Biochemist: The target is a bacterial DUF1232 domain-containing protein: MSNIIIYQNKYNESKFWKKLYKVVKFTSIGLIEKALVLYYAAKDEATPKWAKSVIFGALGYFVFPLDAIPDIIPVAGYTDDISVLAAALATVIVYIKDEHKQKARAKVENILK

The starting antibody Fv, numbered sequentially along each chain, is: VH: EVQLVQSGAEVKKPGASVKVSCKASGYTFTSYSMHWVRQAPGQGLEWIGGIYPKVDLIFYRRKFQGRVTMTADTSTSTVYMELSSLRSEDTAVYYCARSHYNAPYYFDYWGQGTLVTVSS VL: DVQVTQSPSSLSASVGDRVTITCRSSQSLLHPNGKNSLSWYLHKPGKAPQLLIYEASTRASGVPDRFSGSGSGTDFTLTISSLQPEDFATYYCQQGVTPSLTFGQGTKVEIK

This is the structural model for those sequences.
């Protein structure tokens, strides 16, 4: 988990949306929704800096091509984007509000129109 | 008062499945994660997996991946653990235990335990 | 997976003795939130485990003052300052730095 934070330098909001729209038709709705819950939690001023670092690390990993540096970031038990997003969500779960989940669900529905 | 009440003892044959329940009371069910931990005779405590109802997340220890299924029913405040393809090595006392969502994760309340015996 | 290893595996002691049990982790247990993710449990046959210490050094509610925890990073210690008859049990450390939790092998404290 702690090693995921080094991926925050790979995070870019434009890349996040580009990745999300690119994969939305080929990926489970659950994965897209989890990524969006993290995104909205990171935008919330109430979320502490350390939690935002974890979130942006996970989202940076999500947008970063795996074949570039697979062995440099040994994250225990993480082998794909779903595992990384799920672990980040569990790590910052106390800062997840109903508002974040509602915004994520609404955005998913809007994207799939 | 917080209580975790588990279903009763089970005797199973190899290859069968077992489903153990854990009913929570005395707290807001969705405000805590629920975990399963077992102890085989003469062995230590072993974490099996955990379920996080607030965000619909489940984590399993790798060695149980593919044999264990955990579910939660928020309307009854009950968590279930089903372990399939049972072997004699699965003979153990199975505990449910709750944890705070805030890391670090630790178990403040435990169920009474359910003995599962797998024998030919 | 983060591995935690306890030492010793067992020990014999008398009432009143000072008992020290160590737990060593394969990785740092310092969580991004600044807390050390190590807890200690007491377990007796036929009973559910009991939380003694969380966040390395914080005593759980109702746990007597004779139990204390210390350490950070990878090396942690549980100390029982004056062993009582009810303290003969098996003790476990547990890491909670990731959602994939791990217990130590246990330390059995037996009456001499």
């Amino acid at each position: 988990m702690s090693n995921i934070i080094i991926y925050q330098n790979k995070y870019n909001e434009s890349k996040f949306w580009k990745k999300l729209y690119k994969v939305v038709k080929f990926t489970s709705i659950g994965l897209i929704e989890k990524a969006l819950v993290l995104y909205y939690a990171a935008k919330d001023e109430a979320t502490p800096k350390w939690a935002k670092s974890v979130i942006f690390g996970a989202l940076g990993y999500f947008v970063f091509p795996l074949d570039a540096i697979p062995d440099i970031i040994p994250v225990a038990g993480y082998t794909d984007d779903i595992s990384v997003l799920a672990a980040a969500l569990a790590t910052v779960i106390v800062y997840i509000k109903d508002e974040h989940k509602q915004k994520a669900r609404a955005k998913v529905e809007n994207i799939l129109k | 008062e917080v209580q975790l009440v588990q279903s009763g003892a089970e005797v199973k044959k190899p290859g069968a499945s077992v489903k153990v329940s854990c009913k929570a009371s005395g707290y807001t069910f969705t405000s805590y994660s629920m975990h399963w931990v077992r102890q085989a005779p003469g062995q230590g405590l072993e974490w099996i997996g955990g379920i996080y109802p607030k965000v619909d997340l489940i984590f399993y220890r790798r060695k149980f991946q593919g044999r264990v299924t955990m579910t939660a029913d928020t309307s009854t405040s009950t968590v279930y653990m089903e372990l399939s393809s049972l072997r004699s090595e699965d003979t153990a006392v199975y505990y449910c235990a709750r944890s705070h969502y805030n890391a670090p994760y630790y178990f403040d309340y435990w169920g009474q335990g359910t003995l599962v015996t797998v024998s030919s | 997976d983060v591995q935690v290893t306890q030492s010793p595996s067992s020990l014999s002691a008398s009432v009143g003795d000072r008992v020290t049990i160590t737990c060593r982790s394969s990785q740092s247990l310092l969580h991004p939130n600044g807390k050390n993710s190590l807890s200690w449990y007491l377990h007796k046959p036929g009973k559910a485990p009991q939380l003694l210490i969380y966040e390395a050094s914080t005593r759980a509610s109702g746990v007597p003052d004779r139990f204390s925890g210390s350490g950070s990073g990878t090396d942690f210690t549980l100390t029982i300052s004056s062993l009582q008859p009810e303290d003969f049990a098996t003790y476990y450390c547990q890491q909670g730095v990731t959602p994939s939790l791990t217990f130590g092998q246990g330390t059995k404290v037996e009456i001499k």

Where does it sit?

Structural biologist: On a mostly helical, nonpolar surface. The heavy chain covers target Ala86, Leu89, Ala90, Ile93 and Val94, while light-chain CDR-L1 meets target Trp50. All structures and binding changes here are computed, and none has been checked by experiment.

Biochemist: What does heavy-chain Tyr105Met do?

Structural biologist: It is expected to help, and becomes the working design. This CDR-H3 tyrosine hydrogen-bonds to the target Ala90 backbone, whereas methionine makes no lasting contact. However, heavy-chain Tyr101 now reaches target Val94, so the benefit may be indirect.

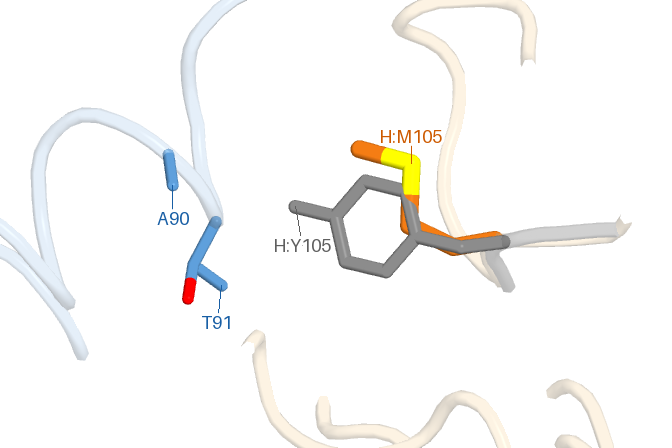
Heavy-chain Tyr105Met beside target Ala90 and Thr91, with the old side chain gray, the new one orange and target residues blue. In every panel, a dashed line is a polar contact in that particular model; the description keeps to bonds found in a majority of the models.

Biochemist: And heavy-chain Asn102Ile + light-chain Asn33Phe?

Structural biologist: Predicted binding is greatly reduced. The asparagines rest against target Val94 and Trp50, respectively. The mutant cannot be placed reliably, so its contacts offer no explanation.

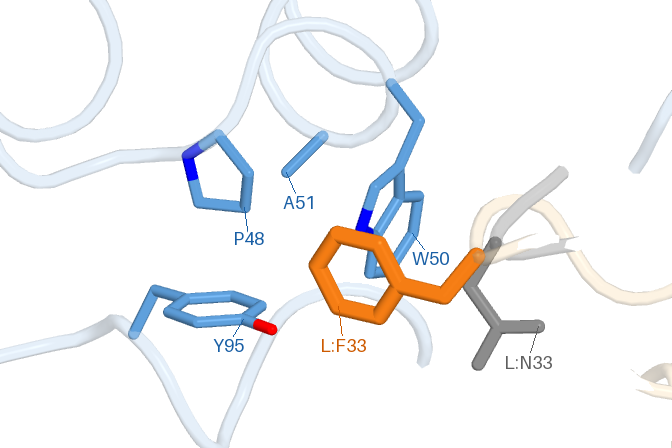
Light-chain Asn33Phe, overlaid on the earlier pose, near target Pro48, Trp50, Ala51 and Tyr95.

Biochemist: What about heavy-chain Leu57Gly + Tyr101Asp?

Structural biologist: The calculation strongly disfavors it and finds no dependable pose. Heavy-chain Leu57 in CDR-H2 covers target Lys34, Ala86, Leu89 and Ala90, while the tyrosine covers target Ile93 and Val94. Removing one side chain and putting charge beside nonpolar residues could both be costly.

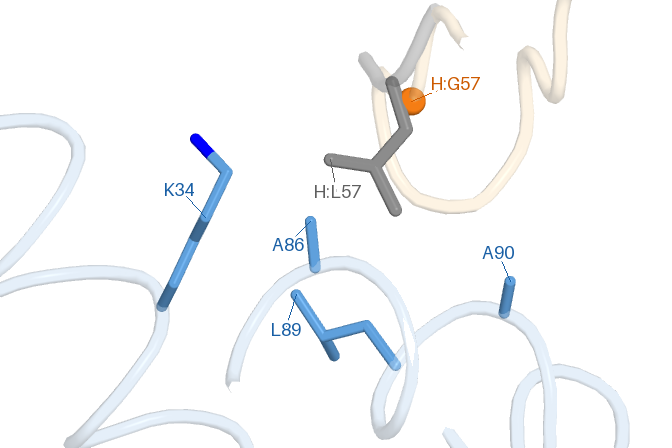
Heavy-chain Leu57Gly, overlaid on the earlier pose, with target Lys34, Ala86, Leu89 and Ala90.

Biochemist: Heavy-chain Lys54Ile + Leu57Trp?

Structural biologist: That is expected to hurt badly, and its placement is uncertain. The lysine hydrogen-bonds to the backbone of target Ile93 and Ile96, which an isoleucine side chain cannot do. Tryptophan may also be too bulky for leucine's place against the helix.

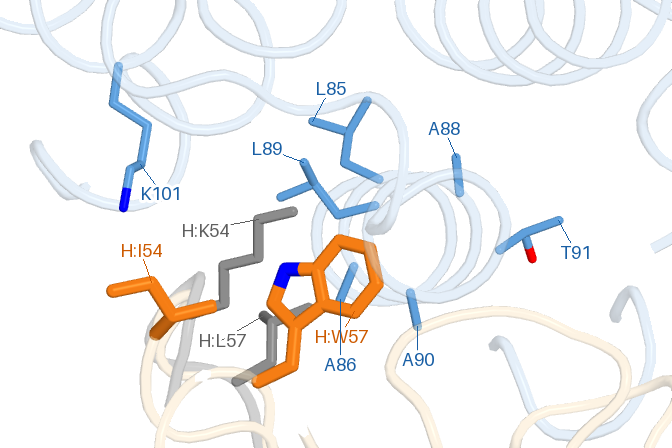
Heavy-chain Lys54Ile + Leu57Trp, overlaid on the earlier pose, near target Ala86, Leu89, Ala90 and Lys101.

Biochemist: How does heavy-chain Tyr101Trp + light-chain Asn33Phe fare?

Structural biologist: It is predicted to impair binding severely. Larger rings might crowd target Ile93, Val94 and Trp50, where the original residues sit, but without a trustworthy pose that is conjecture.

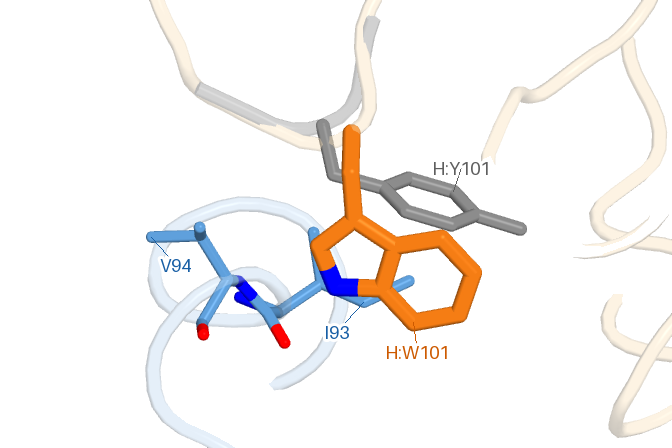
Heavy-chain Tyr101Trp, overlaid on the earlier pose, beside target Ile93 and Val94.

Biochemist: And heavy-chain Val55Ile + light-chain Asn33Leu?

Structural biologist: Predicted binding is again sharply reduced, with no reliable placement. The valine touches target Ile93, and the asparagine target Trp50. These repeated losses suggest light-chain Asn33 resists larger hydrophobic replacements, although a second swap clouds each case.

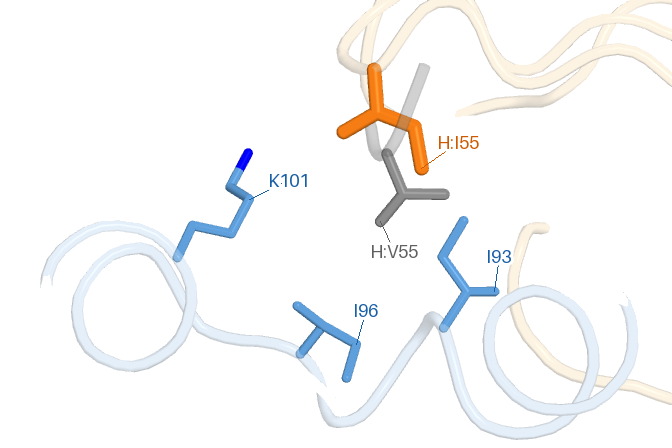
Heavy-chain Val55Ile, overlaid on the earlier pose, with target Ile93, Ile96 and Lys101.

Biochemist: What happens with heavy-chain Ala103Ser + light-chain Ser100Leu?

Structural biologist: The pair is expected to enhance affinity, and both join the working design. Alanine only grazes target Thr91, whereas serine's hydroxyl hydrogen-bonds to its backbone. Light-chain position 100, in CDR-L3, makes no persistent contact either way. The new bond is a plausible contributor, but is not tested alone.

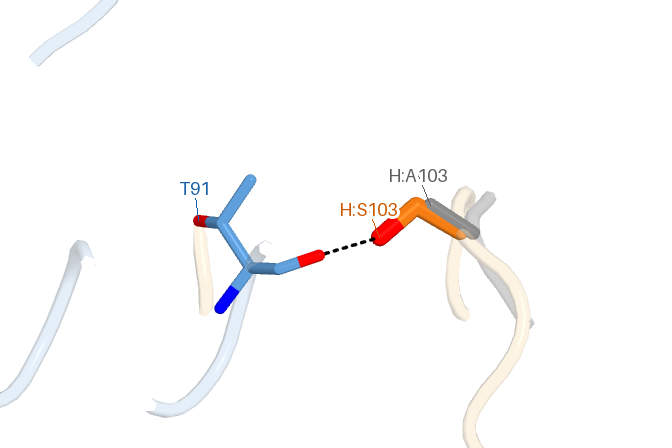
Heavy-chain Ala103Ser beside target Thr91.

Biochemist: Heavy-chain Tyr101Leu + light-chain Leu30Val?

Structural biologist: Predicted binding is essentially unchanged, so neither is kept. The new leucine holds target Ile93 but loses Val94, suggesting the ring is dispensable. Neither light-chain residue engages the target steadily.

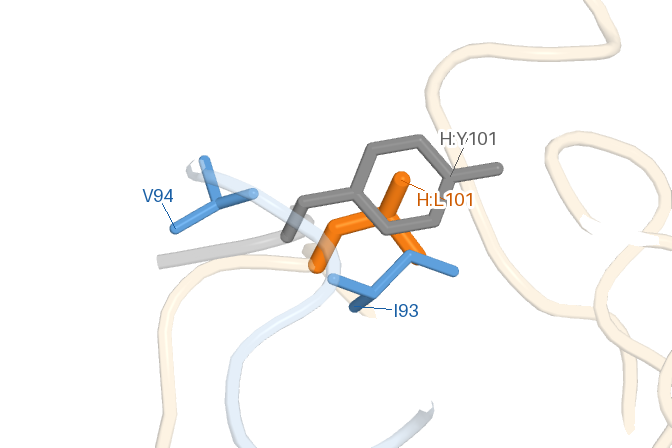
Heavy-chain Tyr101Leu with target Ile93 and Val94.

Biochemist: What about heavy-chain Phe59Met + light-chain Leu101Phe?

Structural biologist: This mutant is favored by the calculation and becomes the working design. The old heavy-chain ring lies on target Ala86, Ala87 and Ala90; flexible methionine keeps Ala86 and reaches Ile82. Heavy-chain Lys54 adds a hydrogen bond to the target Val94 backbone and heavy-chain Val55 gains target Ile96, while light-chain Pro32 leaves target Trp50. Light-chain position 101 has no stable target contact before or after, but could contribute indirectly.

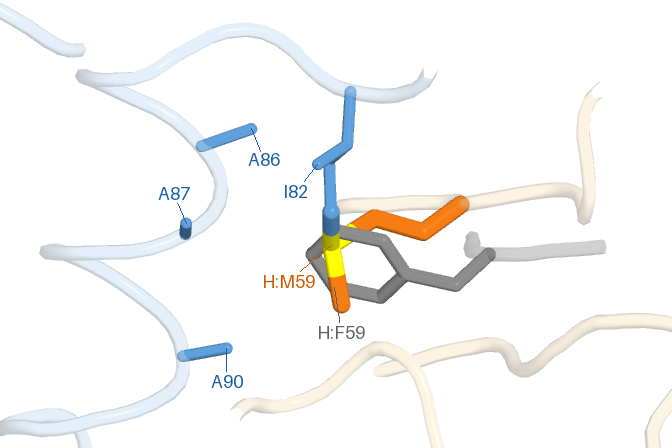
Heavy-chain Phe59Met among target Ile82, Ala86, Ala87 and Ala90.

Biochemist: And heavy-chain Val55Leu alone?

Structural biologist: Predicted binding is about the same, so valine stays. Leucine retains target Leu89, Ile93 and Ile96 and adds Lys101. Light-chain Pro32 regains target Trp50, but heavy-chain Lys54 stops packing against target Ile96, so the changes may cancel.

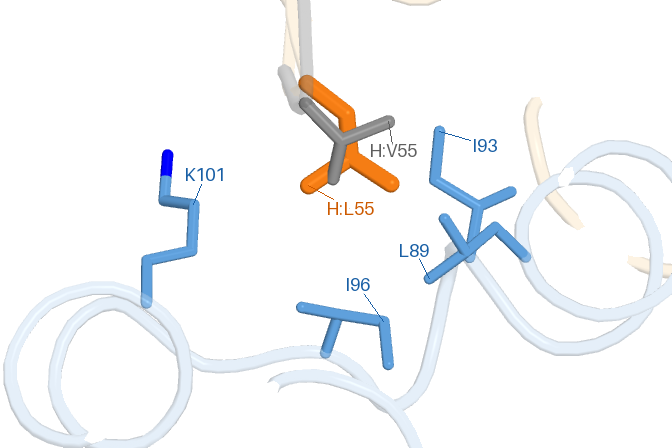
Heavy-chain Val55Leu with target Leu89, Ile93, Ile96 and Lys101.

Biochemist: Heavy-chain Met59Phe + light-chain Leu100His?

Structural biologist: That is expected to reduce affinity. In the working design, both original residues now touch target Ile82, and neither replacement does. Phenylalanine returns to its alanine patch, but heavy-chain Lys54 loses its bond to target Val94, and light-chain Pro99 leaves target Ala90. Uncovering Ile82 may explain the decline.

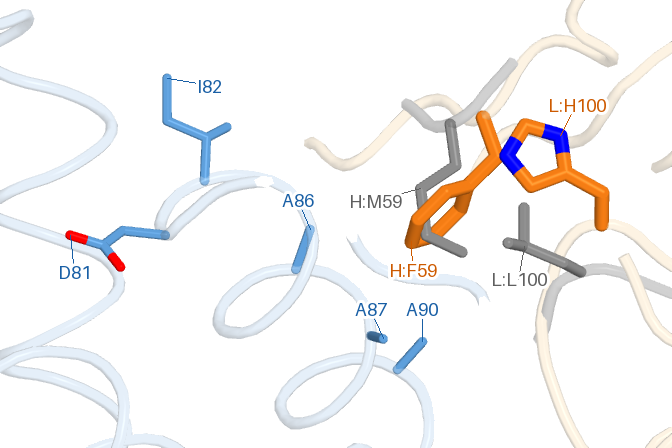
Heavy-chain Met59Phe + light-chain Leu100His near target Asp81, Ile82, Ala86, Ala87 and Ala90.

Biochemist: How about heavy-chain Asn102Tyr + Ser103Pro?

Structural biologist: It is strongly disfavored by the calculation. Tyrosine meets target Val94 more fully than asparagine, but proline only brushes that residue and lacks the hydroxyl that bonds to target Thr91. Heavy-chain Lys54 also loses its bond to target Val94 and its packing against Ile96. Those losses, or proline's constrained backbone, may outweigh the contacts gained.

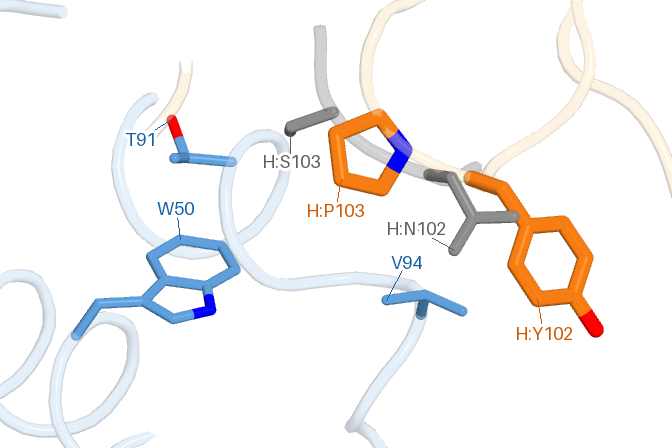
Heavy-chain Asn102Tyr + Ser103Pro with target Trp50, Thr91 and Val94.

Biochemist: Heavy-chain Tyr101Ile + light-chain Pro32Gly?

Structural biologist: This is predicted to impair binding greatly. Isoleucine keeps only target Ile93. Proline lies against target Met1, Ile5 and Val54, whereas glycine just skims Trp50. The pose shifts, and the hydrogen bonds to target Thr91 and Val94 disappear. Since leucine seems tolerated at heavy-chain 101, I suspect the loss of the rigid proline, though isoleucine's branching could matter too.

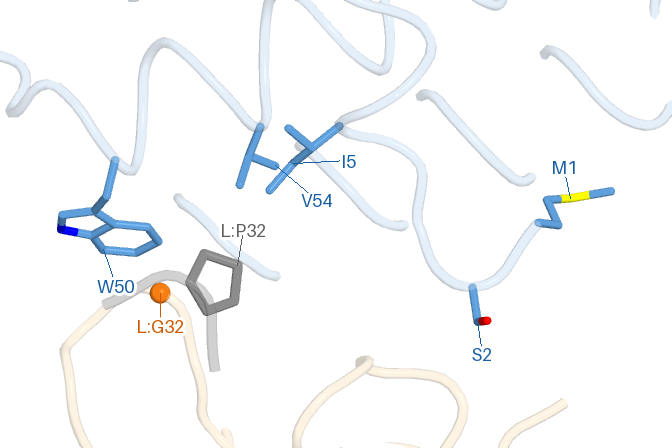
Light-chain Pro32Gly near target Met1, Ser2, Ile5, Trp50 and Val54.

Biochemist: What does light-chain Leu30Lys do?

Structural biologist: Predicted binding is roughly unchanged, and leucine stays. Either residue merely grazes target Ser2, consistent with a tolerant edge position. A new hydrogen bond from the heavy-chain Asp56 backbone to target Lys34 brings no evident benefit.

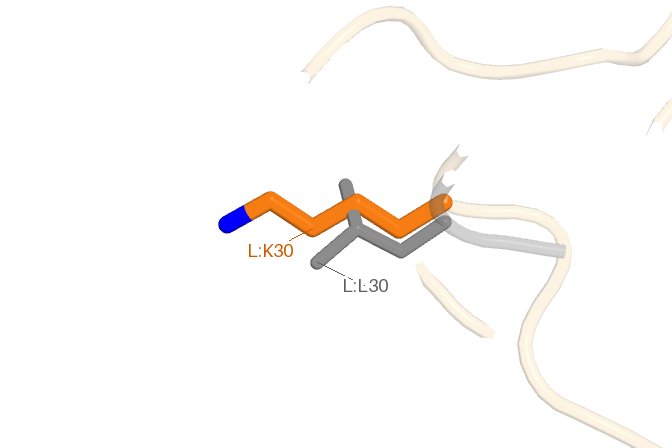
Light-chain Leu30Lys, with no target residue close enough to draw.

Biochemist: And light-chain Leu100Gly?

Structural biologist: It is expected to hurt. Glycine gives up leucine's contact with target Ile82, and light-chain Pro99 loses target Ala90. This single swap shows that the leucine matters to the prediction, probably through nonpolar packing or by steadying the loop.

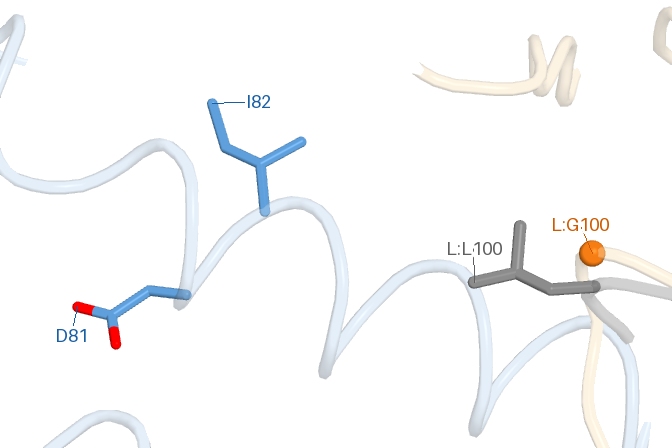
Light-chain Leu100Gly beside target Asp81 and Ile82.

Biochemist: Which design comes out best overall?

Structural biologist: The one carrying heavy-chain Phe59Met + Ala103Ser + Tyr105Met and light-chain Ser100Leu + Leu101Phe. Its predicted binding is greatly improved over the start, and its interface is modelled with confidence. The sequence is: VH: EVQLVQSGAEVKKPGASVKVSCKASGYTFTSYSMHWVRQAPGQGLEWIGGIYPKVDLIMYRRKFQGRVTMTADTSTSTVYMELSSLRSEDTAVYYCARSHYNSPMYFDYWGQGTLVTVSS VL: DVQVTQSPSSLSASVGDRVTITCRSSQSLLHPNGKNSLSWYLHKPGKAPQLLIYEASTRASGVPDRFSGSGSGTDFTLTISSLQPEDFATYYCQQGVTPLFTFGQGTKVEIK

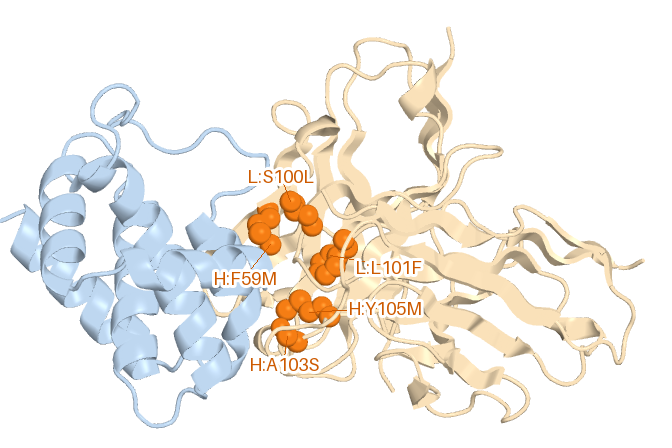
The whole final complex, with the target pale blue, the binder pale orange and side chains that differ from the start as orange spheres.

Biochemist: So what does this target want from a binder?

Structural biologist: The predictions favor nonpolar packing combined with hydrogen bonds to the target's backbone. Heavy-chain Lys54 and Ser103 supply the donors. Medium-sized hydrophobic residues suit heavy-chain 55 and 57 along the helix, and tyrosine or leucine suits heavy-chain 101 over target Ile93. Heavy-chain Met59 and light-chain Leu100 cover target Ile82, while methionine is preferred to tyrosine at heavy-chain 105.

They also favor keeping light-chain Pro32 against target Ile5 and Val54, and light-chain Asn33 against target Trp50. They argue against glycine at packing positions, larger hydrophobic residues at light-chain 33, and removing either donor, although most of those warnings rest on paired swaps.